Engineer: Which surface of the target does this nanobody cover? The target is an autophagy-related protein from Araneidae, possibly a single domain of it.

Target sequence: MDFKRETSESRRREISKLLRKKTPDSVPVIITRMSSEKVLPRLESSNYLFRNDHQVMHLMVYLRSKLNIKPERCIFLVTKGNILCPSSYICELYEKYRHEDDILHISYGSENVFG

Starting nanobody: EVQLLESGGGLVQAGDSLRLSCAASGRTSSIRTMGWFRQAPGKEREFVAAINTRSGSTYYADSVKGRFTISRDNAKNTVYLQMNSLKPEDTAIYYCAAVQFIIFTNIGSEDVYIYWGQGTQVTVSS

Folding the sequences together gives this model.
């Protein structure tokens, strides 16, 4: 069951506010597969907590390992229509792009989508 | 609202085994990480073990690796801590903790957990 489907927007906002108050050096993120993506598998869980020192590249490494993505296949990450730079800090992306639920939503896909 | 209730603590002798249980109730379907922390007299609370409720991935403090096993019963919203080869230094109050997120790193930091139980005492005599 996907956290986003199981939990209402207002409930997610409440959870995010509690978490951010308790651990202000961490940000909540929902990571999902792009709806247009047909090759890469879905993650088992979508809801993640990252520290302020985490960058997009750390998430990319994690996804490659978790999804068993071969070295020759490119992946990219998107939030609110913007392709994310590997060196960007996730906490800065959170402040700029968080959704109404006070959570940063990132989706992933392969280069084949641009095709 | 999630409520956590620990059970299974007690007095045992060194070398014995003990199993702790943590029953979660309330809005538990959103919980993604559950863990155990412990606090010995005069010391700070320290991480023991954690489990991702969906993947089943487990994490252990170095001091308990090989002796303690964390597990879960999907149907009962319960996590267990099987503690084998207990030592007097394992004496502590053991707390169950939970949060709605997969913790990317620092899973051993108590600050990333929102819900906490009241604790259960484990005493290991020599």
């Amino acid at each position: 069951m996907d956290f986003k489907r199981e939990t209402s927007e207002s409930r997610r906002r409440e959870i995010s506010k509690l978490l951010r108050k308790k651990t202000p050096d961490s940000v909540p993120v929902i990571i999902t597969r792009m709806s247009s993506e047909k090759v890469l598998p879905r993650l088992e869980s979508s809801n993640y907590l990252f520290r302020n020192d985490h960058q997009v590249m750390h998430l990319m490494v994690y996804l490659r390992s978790k999804l068993n993505i071969k070295p020759e296949r490119c992946i990219f990450l998107v939030t609110k229509g913007n392709i994310l730079c590997p060196s960007s800090y996730i906490c800065e992306l959170y402040e700029k792009y968080r959704h109404e639920d006070d959570i940063l939503h990132i989706s992933y896909g392969s280069e084949n989508v641009f095709g | 609202e999630v409520q956590l209730l620990e059970s299974g603590g007690g007095l045992v002798q060194a070398g014995d085994s003990l199993r702790l249980s943590c029953a979660a109730s309330g809005r538990t379907s959103s919980i993604r990480t559950m863990g155990w922390f412990r606090q010995a007299p005069g010391k700070e609370r320290e991480f023991v073990a954690a489990i991702n409720t969906r993947s089943g991935s487990t994490y252990y403090a170095d001091s308990v690796k090989g002796r303690f096993t964390i597990s879960r019963d999907n149907a009962k919203n319960t996590v267990y801590l099987q503690m084998n080869s207990l030592k007097p230094e394992d004496t502590a109050i053991y707390y169950c903790a939970a949060v709605q997120f997969i913790i990317f790193t620092n899973i051993g930091s108590e600050d990333v957990y929102i819900y906490w139980g009241q604790g259960t005492q484990v005493t290991v005599s020599s």

Analyst: It covers an exposed strand, target N47 to R51, and the neighbouring helical surface carrying F3, I15 and L19. The binder's CDR3 pairs backbone to backbone with that strand, while CDR1 and CDR2 meet the target's N-terminus. Numbering is sequential along each chain, not an antibody scheme. All structures and binding changes here are computed, with no confirmation by measurement.

Engineer: The first trial combines R32Y, F104V and V112R. In CDR1, R32 contacts target M1, E6 and N47; in CDR3, F104 lies against target F50, H54, H58 and Y62, and V112 against L49. What does this do to binding?

Analyst: It enhances predicted binding, and the variant becomes the baseline. Y32 gives up a salt bridge with target E6 but gains F3. V104 settles against target Y48, L49, F50 and Y62, and R112 hydrogen-bonds to target S26. The fit probably improves, though no single change can take credit.

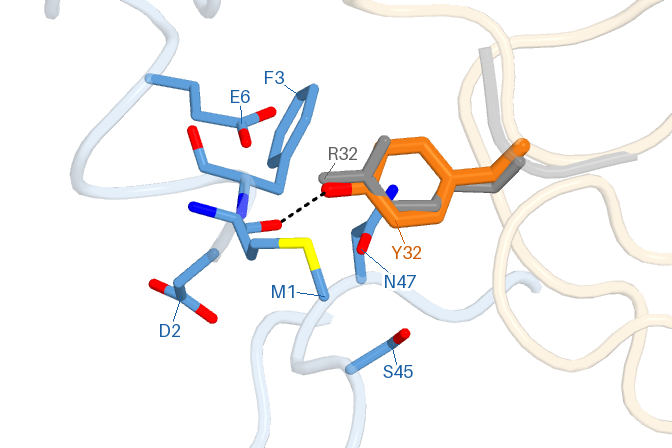
R32Y beside target M1, F3 and N47, with the old side chain gray, the new one orange and target residues blue. These views use one predicted model apiece and draw its polar contacts as dashes; the text goes by what most predictions agree on, which may be fewer bonds.

Engineer: S55 in CDR2 only grazes target E44. Does the S55Y variant bind less or more avidly than the baseline?

Analyst: Less avidly, by prediction. The tyrosine hydrogen-bonds to target Y48 and the backbone of E44 and S45, so the added contacts don't explain the decline.

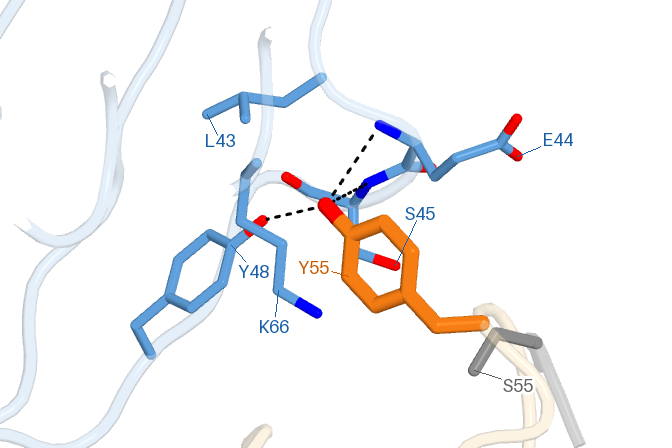
S55Y with target E44, S45, Y48 and K66.

Engineer: Binder R112 bonds to target S26 and sits near the similarly charged R51. Is binding gained or reduced with R112E?

Analyst: Greatly reduced, in the prediction. Glutamate keeps the hydrogen bond but no longer rests against S26, and binder F101 loses target I15. Another negative charge may be unwelcome near target D25 and binder D111.

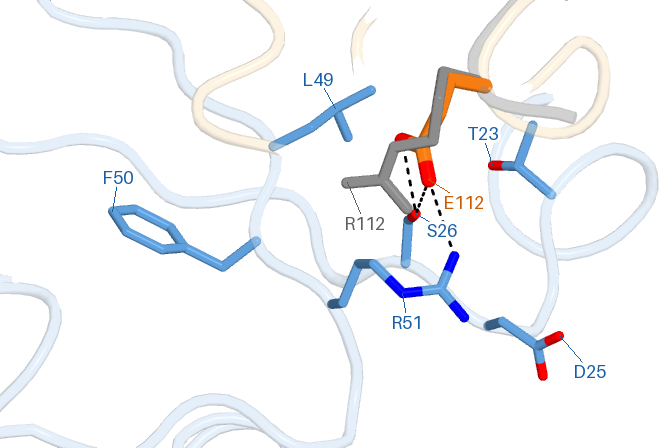
R112E with target D25, S26 and R51.

Engineer: Next come R27I, S55K and R112P. R27 in CDR1 leans on target R11, while S55 and R112 meet target E44 and S26. Is this better, worse or the same as the baseline?

Analyst: About the same in predicted binding, so none is kept. I27 removes a like-charge pairing with target R11, K55 creates one with target K66, and P112 makes only glancing contacts. Binder E1 also loses its salt bridge to R11. Gains and losses may cancel.

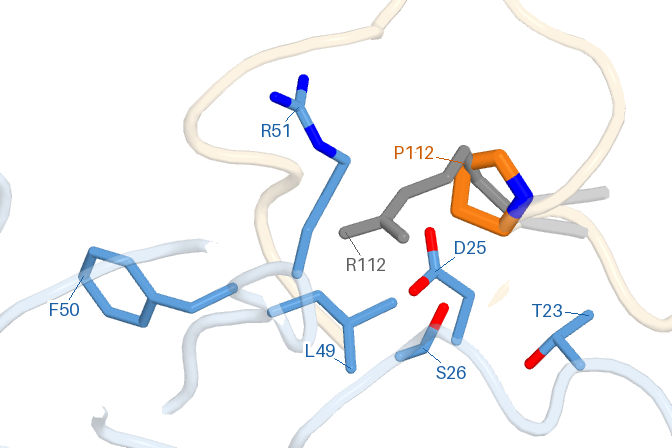
R112P with target T23, S26 and L49.

Engineer: In CDR3, V99 brushes target L19 and L49, I102 pairs with the target strand beside Y48, and R112 holds target S26. Are V99E, I102F and R112K together a help, a hindrance or neither?

Analyst: A large predicted hindrance, with no reliable placement of the binder. A charge beside leucines or a bulky ring at the paired strand could be responsible, but their effects can't be separated.

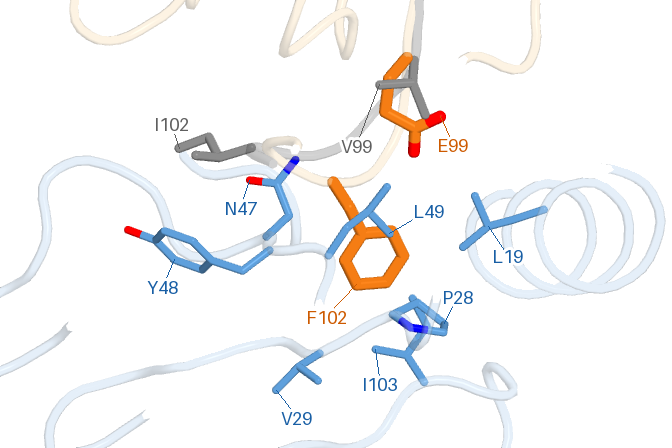
I102F and V99E, overlaid on the earlier design's pose, with target L19, Y48 and L49.

Engineer: Binder I102 rests on target Y48 and shares backbone hydrogen bonds with N47 and L49. Explain what I102S alone does.

Analyst: It sharply impairs computed binding. Serine retains those contacts and adds a hydrogen bond to target S45, but binder Y32 and F101 both lose target F3. Isoleucine's nonpolar bulk may help seat the surrounding loops.

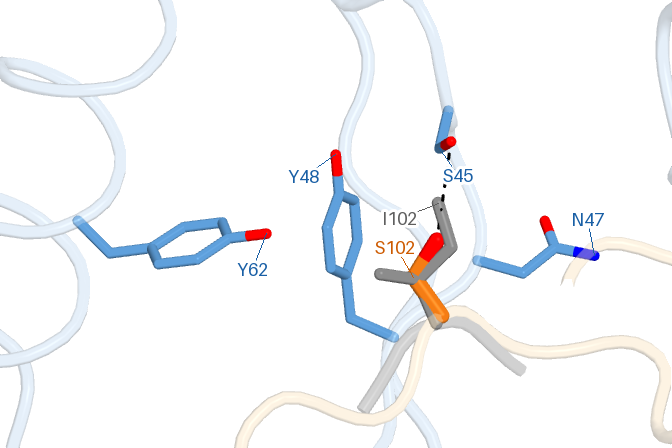
I102S with target S45, N47 and Y48.

Engineer: Binder Y32 hydrogen-bonds to the backbone of target M1 and F3. In CDR3, N106 touches target R51 and Y113 skims target T23. With Y32F, N106S and Y113H, does the nanobody bind less or more avidly?

Analyst: Far less avidly, the prediction says, and no dependable bound arrangement emerges. Removing the tyrosine hydroxyl at binder position 32 could release the target's N-terminus, although either other change may contribute.

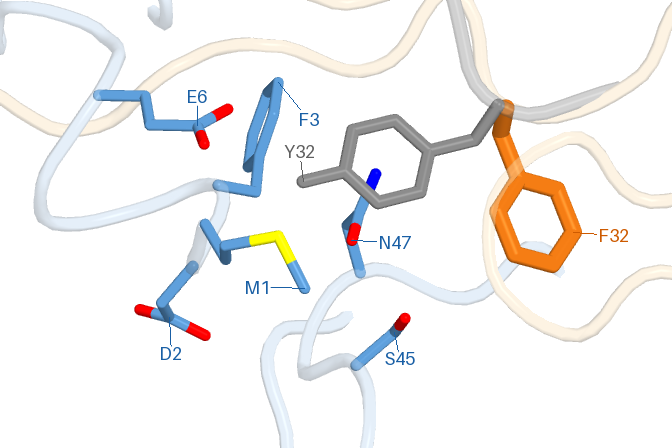
Y32F, overlaid on the earlier design's pose, with target M1, F3 and E6.

Engineer: R54 in CDR2 forms a salt bridge with target E6, binder I103 just reaches target L49, and N106 meets target R51. Is binding gained or reduced with R54Y, I103L and N106D?

Analyst: Reduced, as modelled. Y54 lies against target M1, L103 against target L49, and D106 forms a salt bridge with target R51. These may not repay losing the E6 bridge and binder F101's contact with target F3.

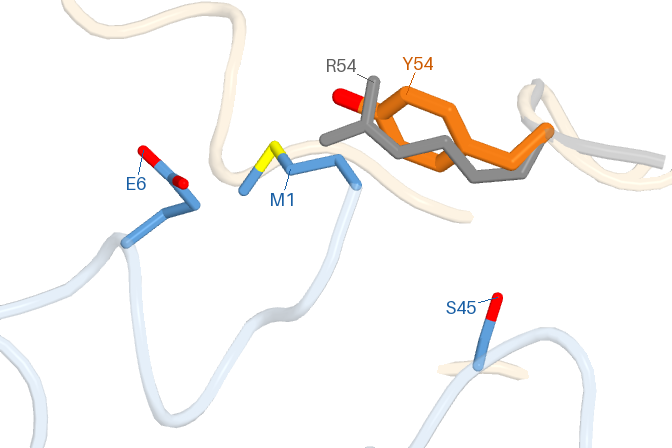
R54Y with target M1, E6 and S45.

Engineer: Now R27K, F101Y and V104I. R27 touches target R11; F101 nestles among target F3, I15, P28 and the strand; V104 covers target Y48 to F50 and Y62. Better, worse or the same?

Analyst: Much worse for predicted binding. Y101 gains target L19 but loses F3 and I15, I104 adds target H54, and K27 keeps the repulsion without the packing. A hydroxyl may suit the largely nonpolar pocket poorly, but this trial doesn't isolate it.

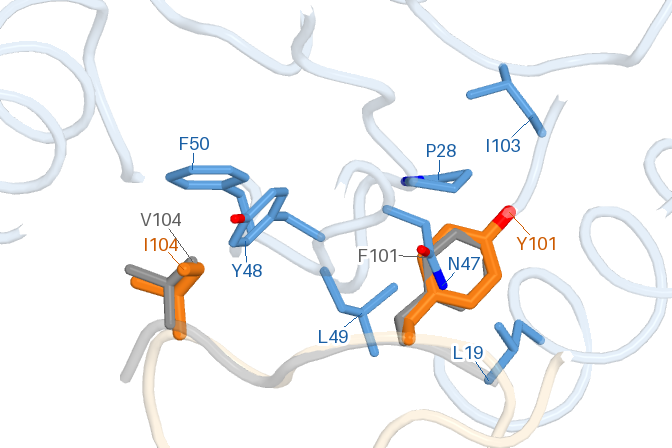
F101Y and V104I with target L19, P28, Y48 and F50.

Engineer: Binder N106 and R112 contact target R51 and S26, and I114 in CDR3 rests on target L18 and L19. What is your verdict on N106Q, R112E and I114V?

Analyst: A hindrance to expected binding. Q106 hydrogen-bonds to target R51, E112 forms a salt bridge with it, and V114 adds target K22, while binder V104 loses packing against target L49. R112E is the likeliest cause, given its result alone.

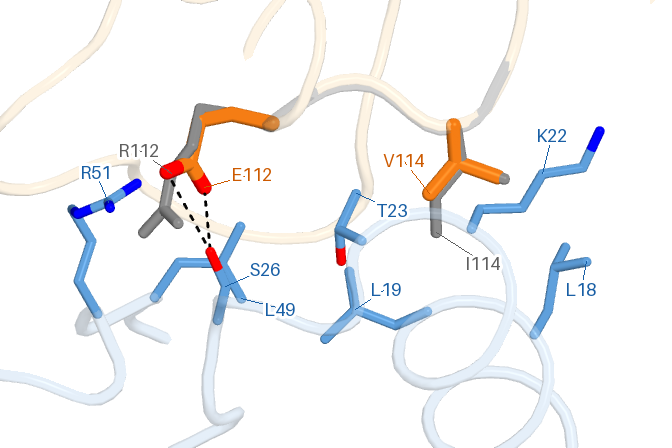
R112E and I114V with target L18, L19, K22, S26 and R51.

Engineer: Q100 in CDR3 lies against target I15, and its backbone bonds to target N47. What does Q100H do?

Analyst: It enhances modelled binding and joins the baseline. Histidine keeps both contacts; elsewhere, binder I114 gains target K22 and V104 loses packing against target L49. The flat ring may fit I15 better than a flexible amide, though the contacts alone don't show why.

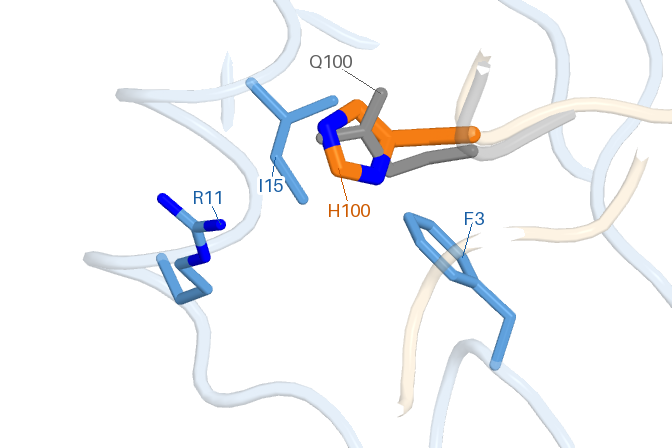
Q100H with target F3, R11 and I15.

Engineer: Binder I114 now touches target L18, L19 and K22. With I114V alone, does it bind less or more avidly than this baseline?

Analyst: More avidly, by prediction, so the change is carried forward. Valine touches the same residues and perhaps fits the helix more comfortably with one carbon fewer. Its earlier appearance in a losing combination shows how grouped changes can mislead.

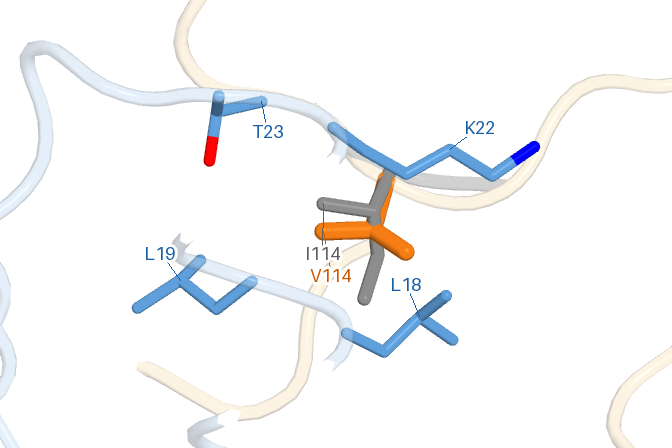
I114V with target L18, L19 and K22.

Engineer: Binder H100 contacts target I15 and N47. Is binding gained or reduced with H100D?

Analyst: Predicted binding is heavily reduced, although both contacts persist. Aspartate probably pays a price for shedding water beside the nonpolar I15.

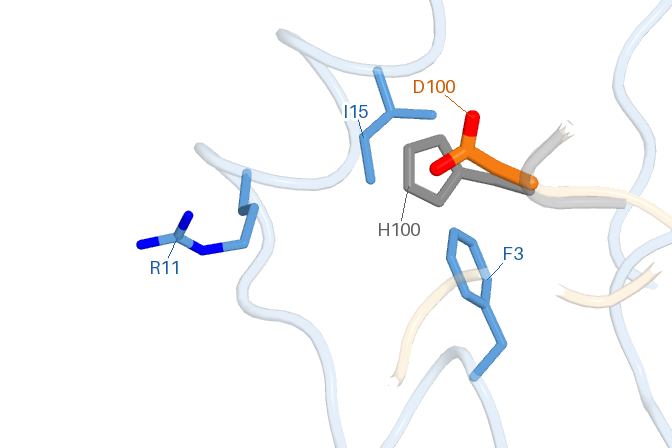
H100D with target F3, R11 and I15.

Engineer: Binder F101 is surrounded by target F3, I15, L19, P28 and N47 to L49. Is F101L better, worse or the same?

Analyst: Far worse in computed binding, and the binder's position becomes uncertain. Leucine is hydrophobic too, so the pocket seems to need the ring's size and shape.

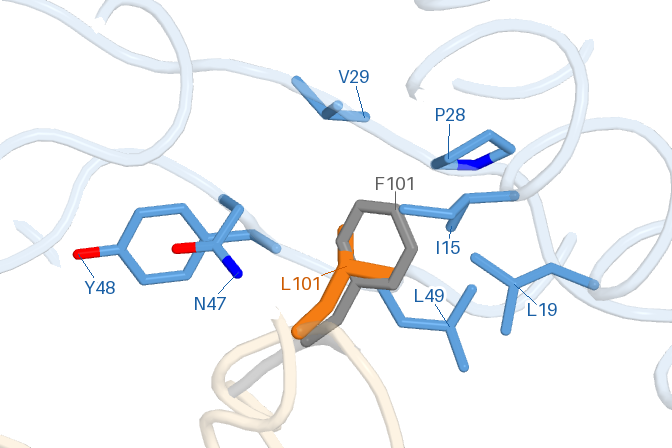
F101L with target I15, L19, P28 and Y48.

Engineer: Back at binder H100, beside target I15 and N47, is H100N a help, a hindrance or neither?

Analyst: A predicted hindrance. Asparagine preserves those contacts, but binder S30 loses target F3 and Y32 loses a hydrogen bond to target E6. The drop is smaller than with aspartate, suggesting that losing the ring costs something and adding negative charge costs more.

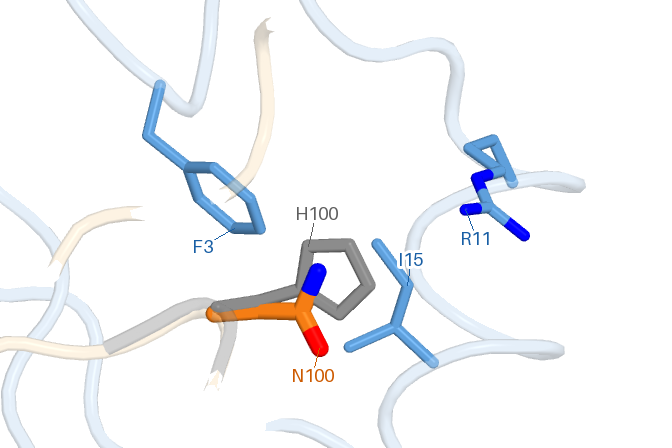
H100N with target F3, R11 and I15.

Engineer: In CDR3, V104 sits against the target strand and Y62, D111 is near the likewise negative target D25, and Y115 rests on target L18. Explain what V104A, D111Y and Y115T do.

Analyst: They severely impair predicted binding, leaving no trustworthy complex to inspect. Shrinking two packing side chains may outweigh any relief of repulsion, or the new tyrosine may fit poorly.

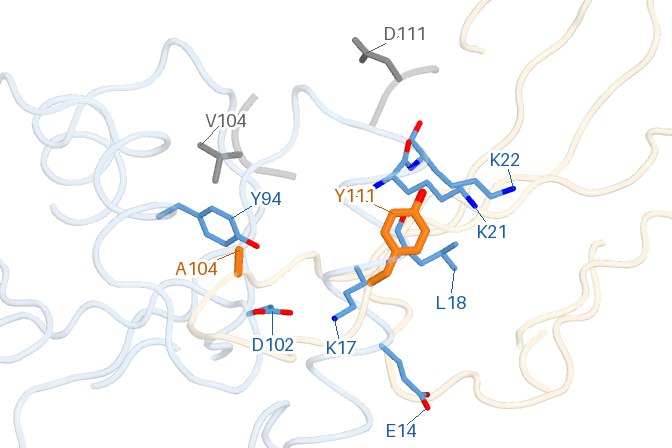
D111Y and V104A, overlaid on the earlier design's pose, with target E14, L18 and K22.

Engineer: S29 in CDR1 scarcely reaches target E6. Does S29N bind less or more avidly?

Analyst: About equally avidly, as modelled, and it isn't kept. Asparagine adds a hydrogen bond to the E6 backbone, which may merely replace one with water.

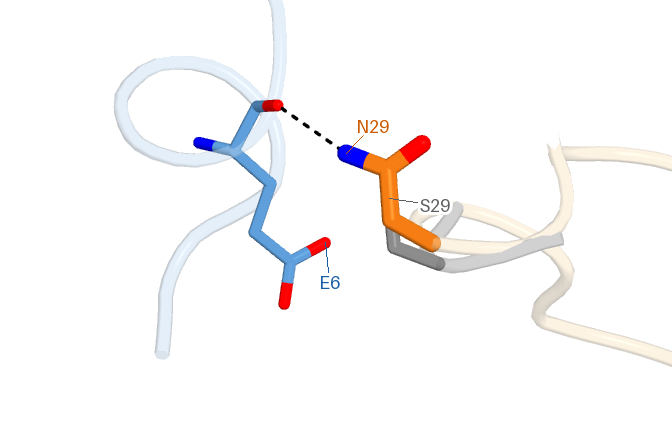
S29N with target E6.

Engineer: Which design is best overall?

Analyst: The one carrying R32Y, Q100H, F104V, V112R and I114V. It is predicted to bind far better than the start, with a confidently modelled interface.

Final sequence: EVQLLESGGGLVQAGDSLRLSCAASGRTSSIYTMGWFRQAPGKEREFVAAINTRSGSTYYADSVKGRFTISRDNAKNTVYLQMNSLKPEDTAIYYCAAVHFIIVTNIGSEDRYVYWGQGTQVTVSS

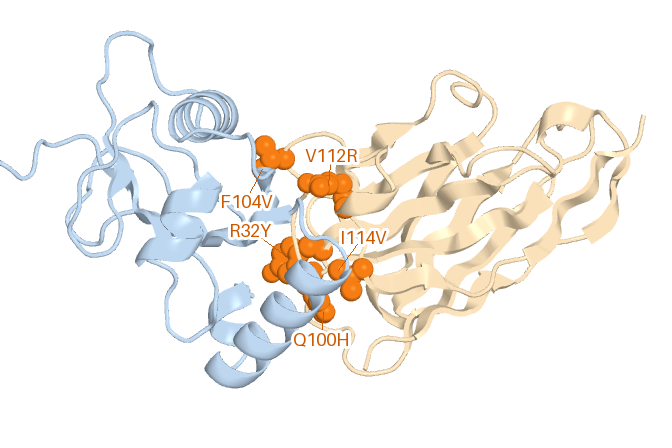
The whole final complex, with the target pale blue, the binder pale orange and side chains that differ from the start as orange spheres.

Engineer: What does this target want from a binder?

Analyst: The predictions favor a CDR3 that pairs with target N47 and L49 through the backbones of nonpolar I102 and V104, with phenylalanine at 101 filling the pocket between helix and strand. They prefer histidine at binder 100 against target I15, and valine at 114 against target L18, L19 and K22. Around that core, the favored design has Y32 and R54 at target E6, and R112 at target D25 and S26, though their individual benefits are less certain.

They argue against acidic side chains at binder 100 or 112, smaller ones at 101 or 102, and tyrosine at 55. Extra hydrogen bonds at the rim bring no dependable predicted gain, so preserving the core packing comes first.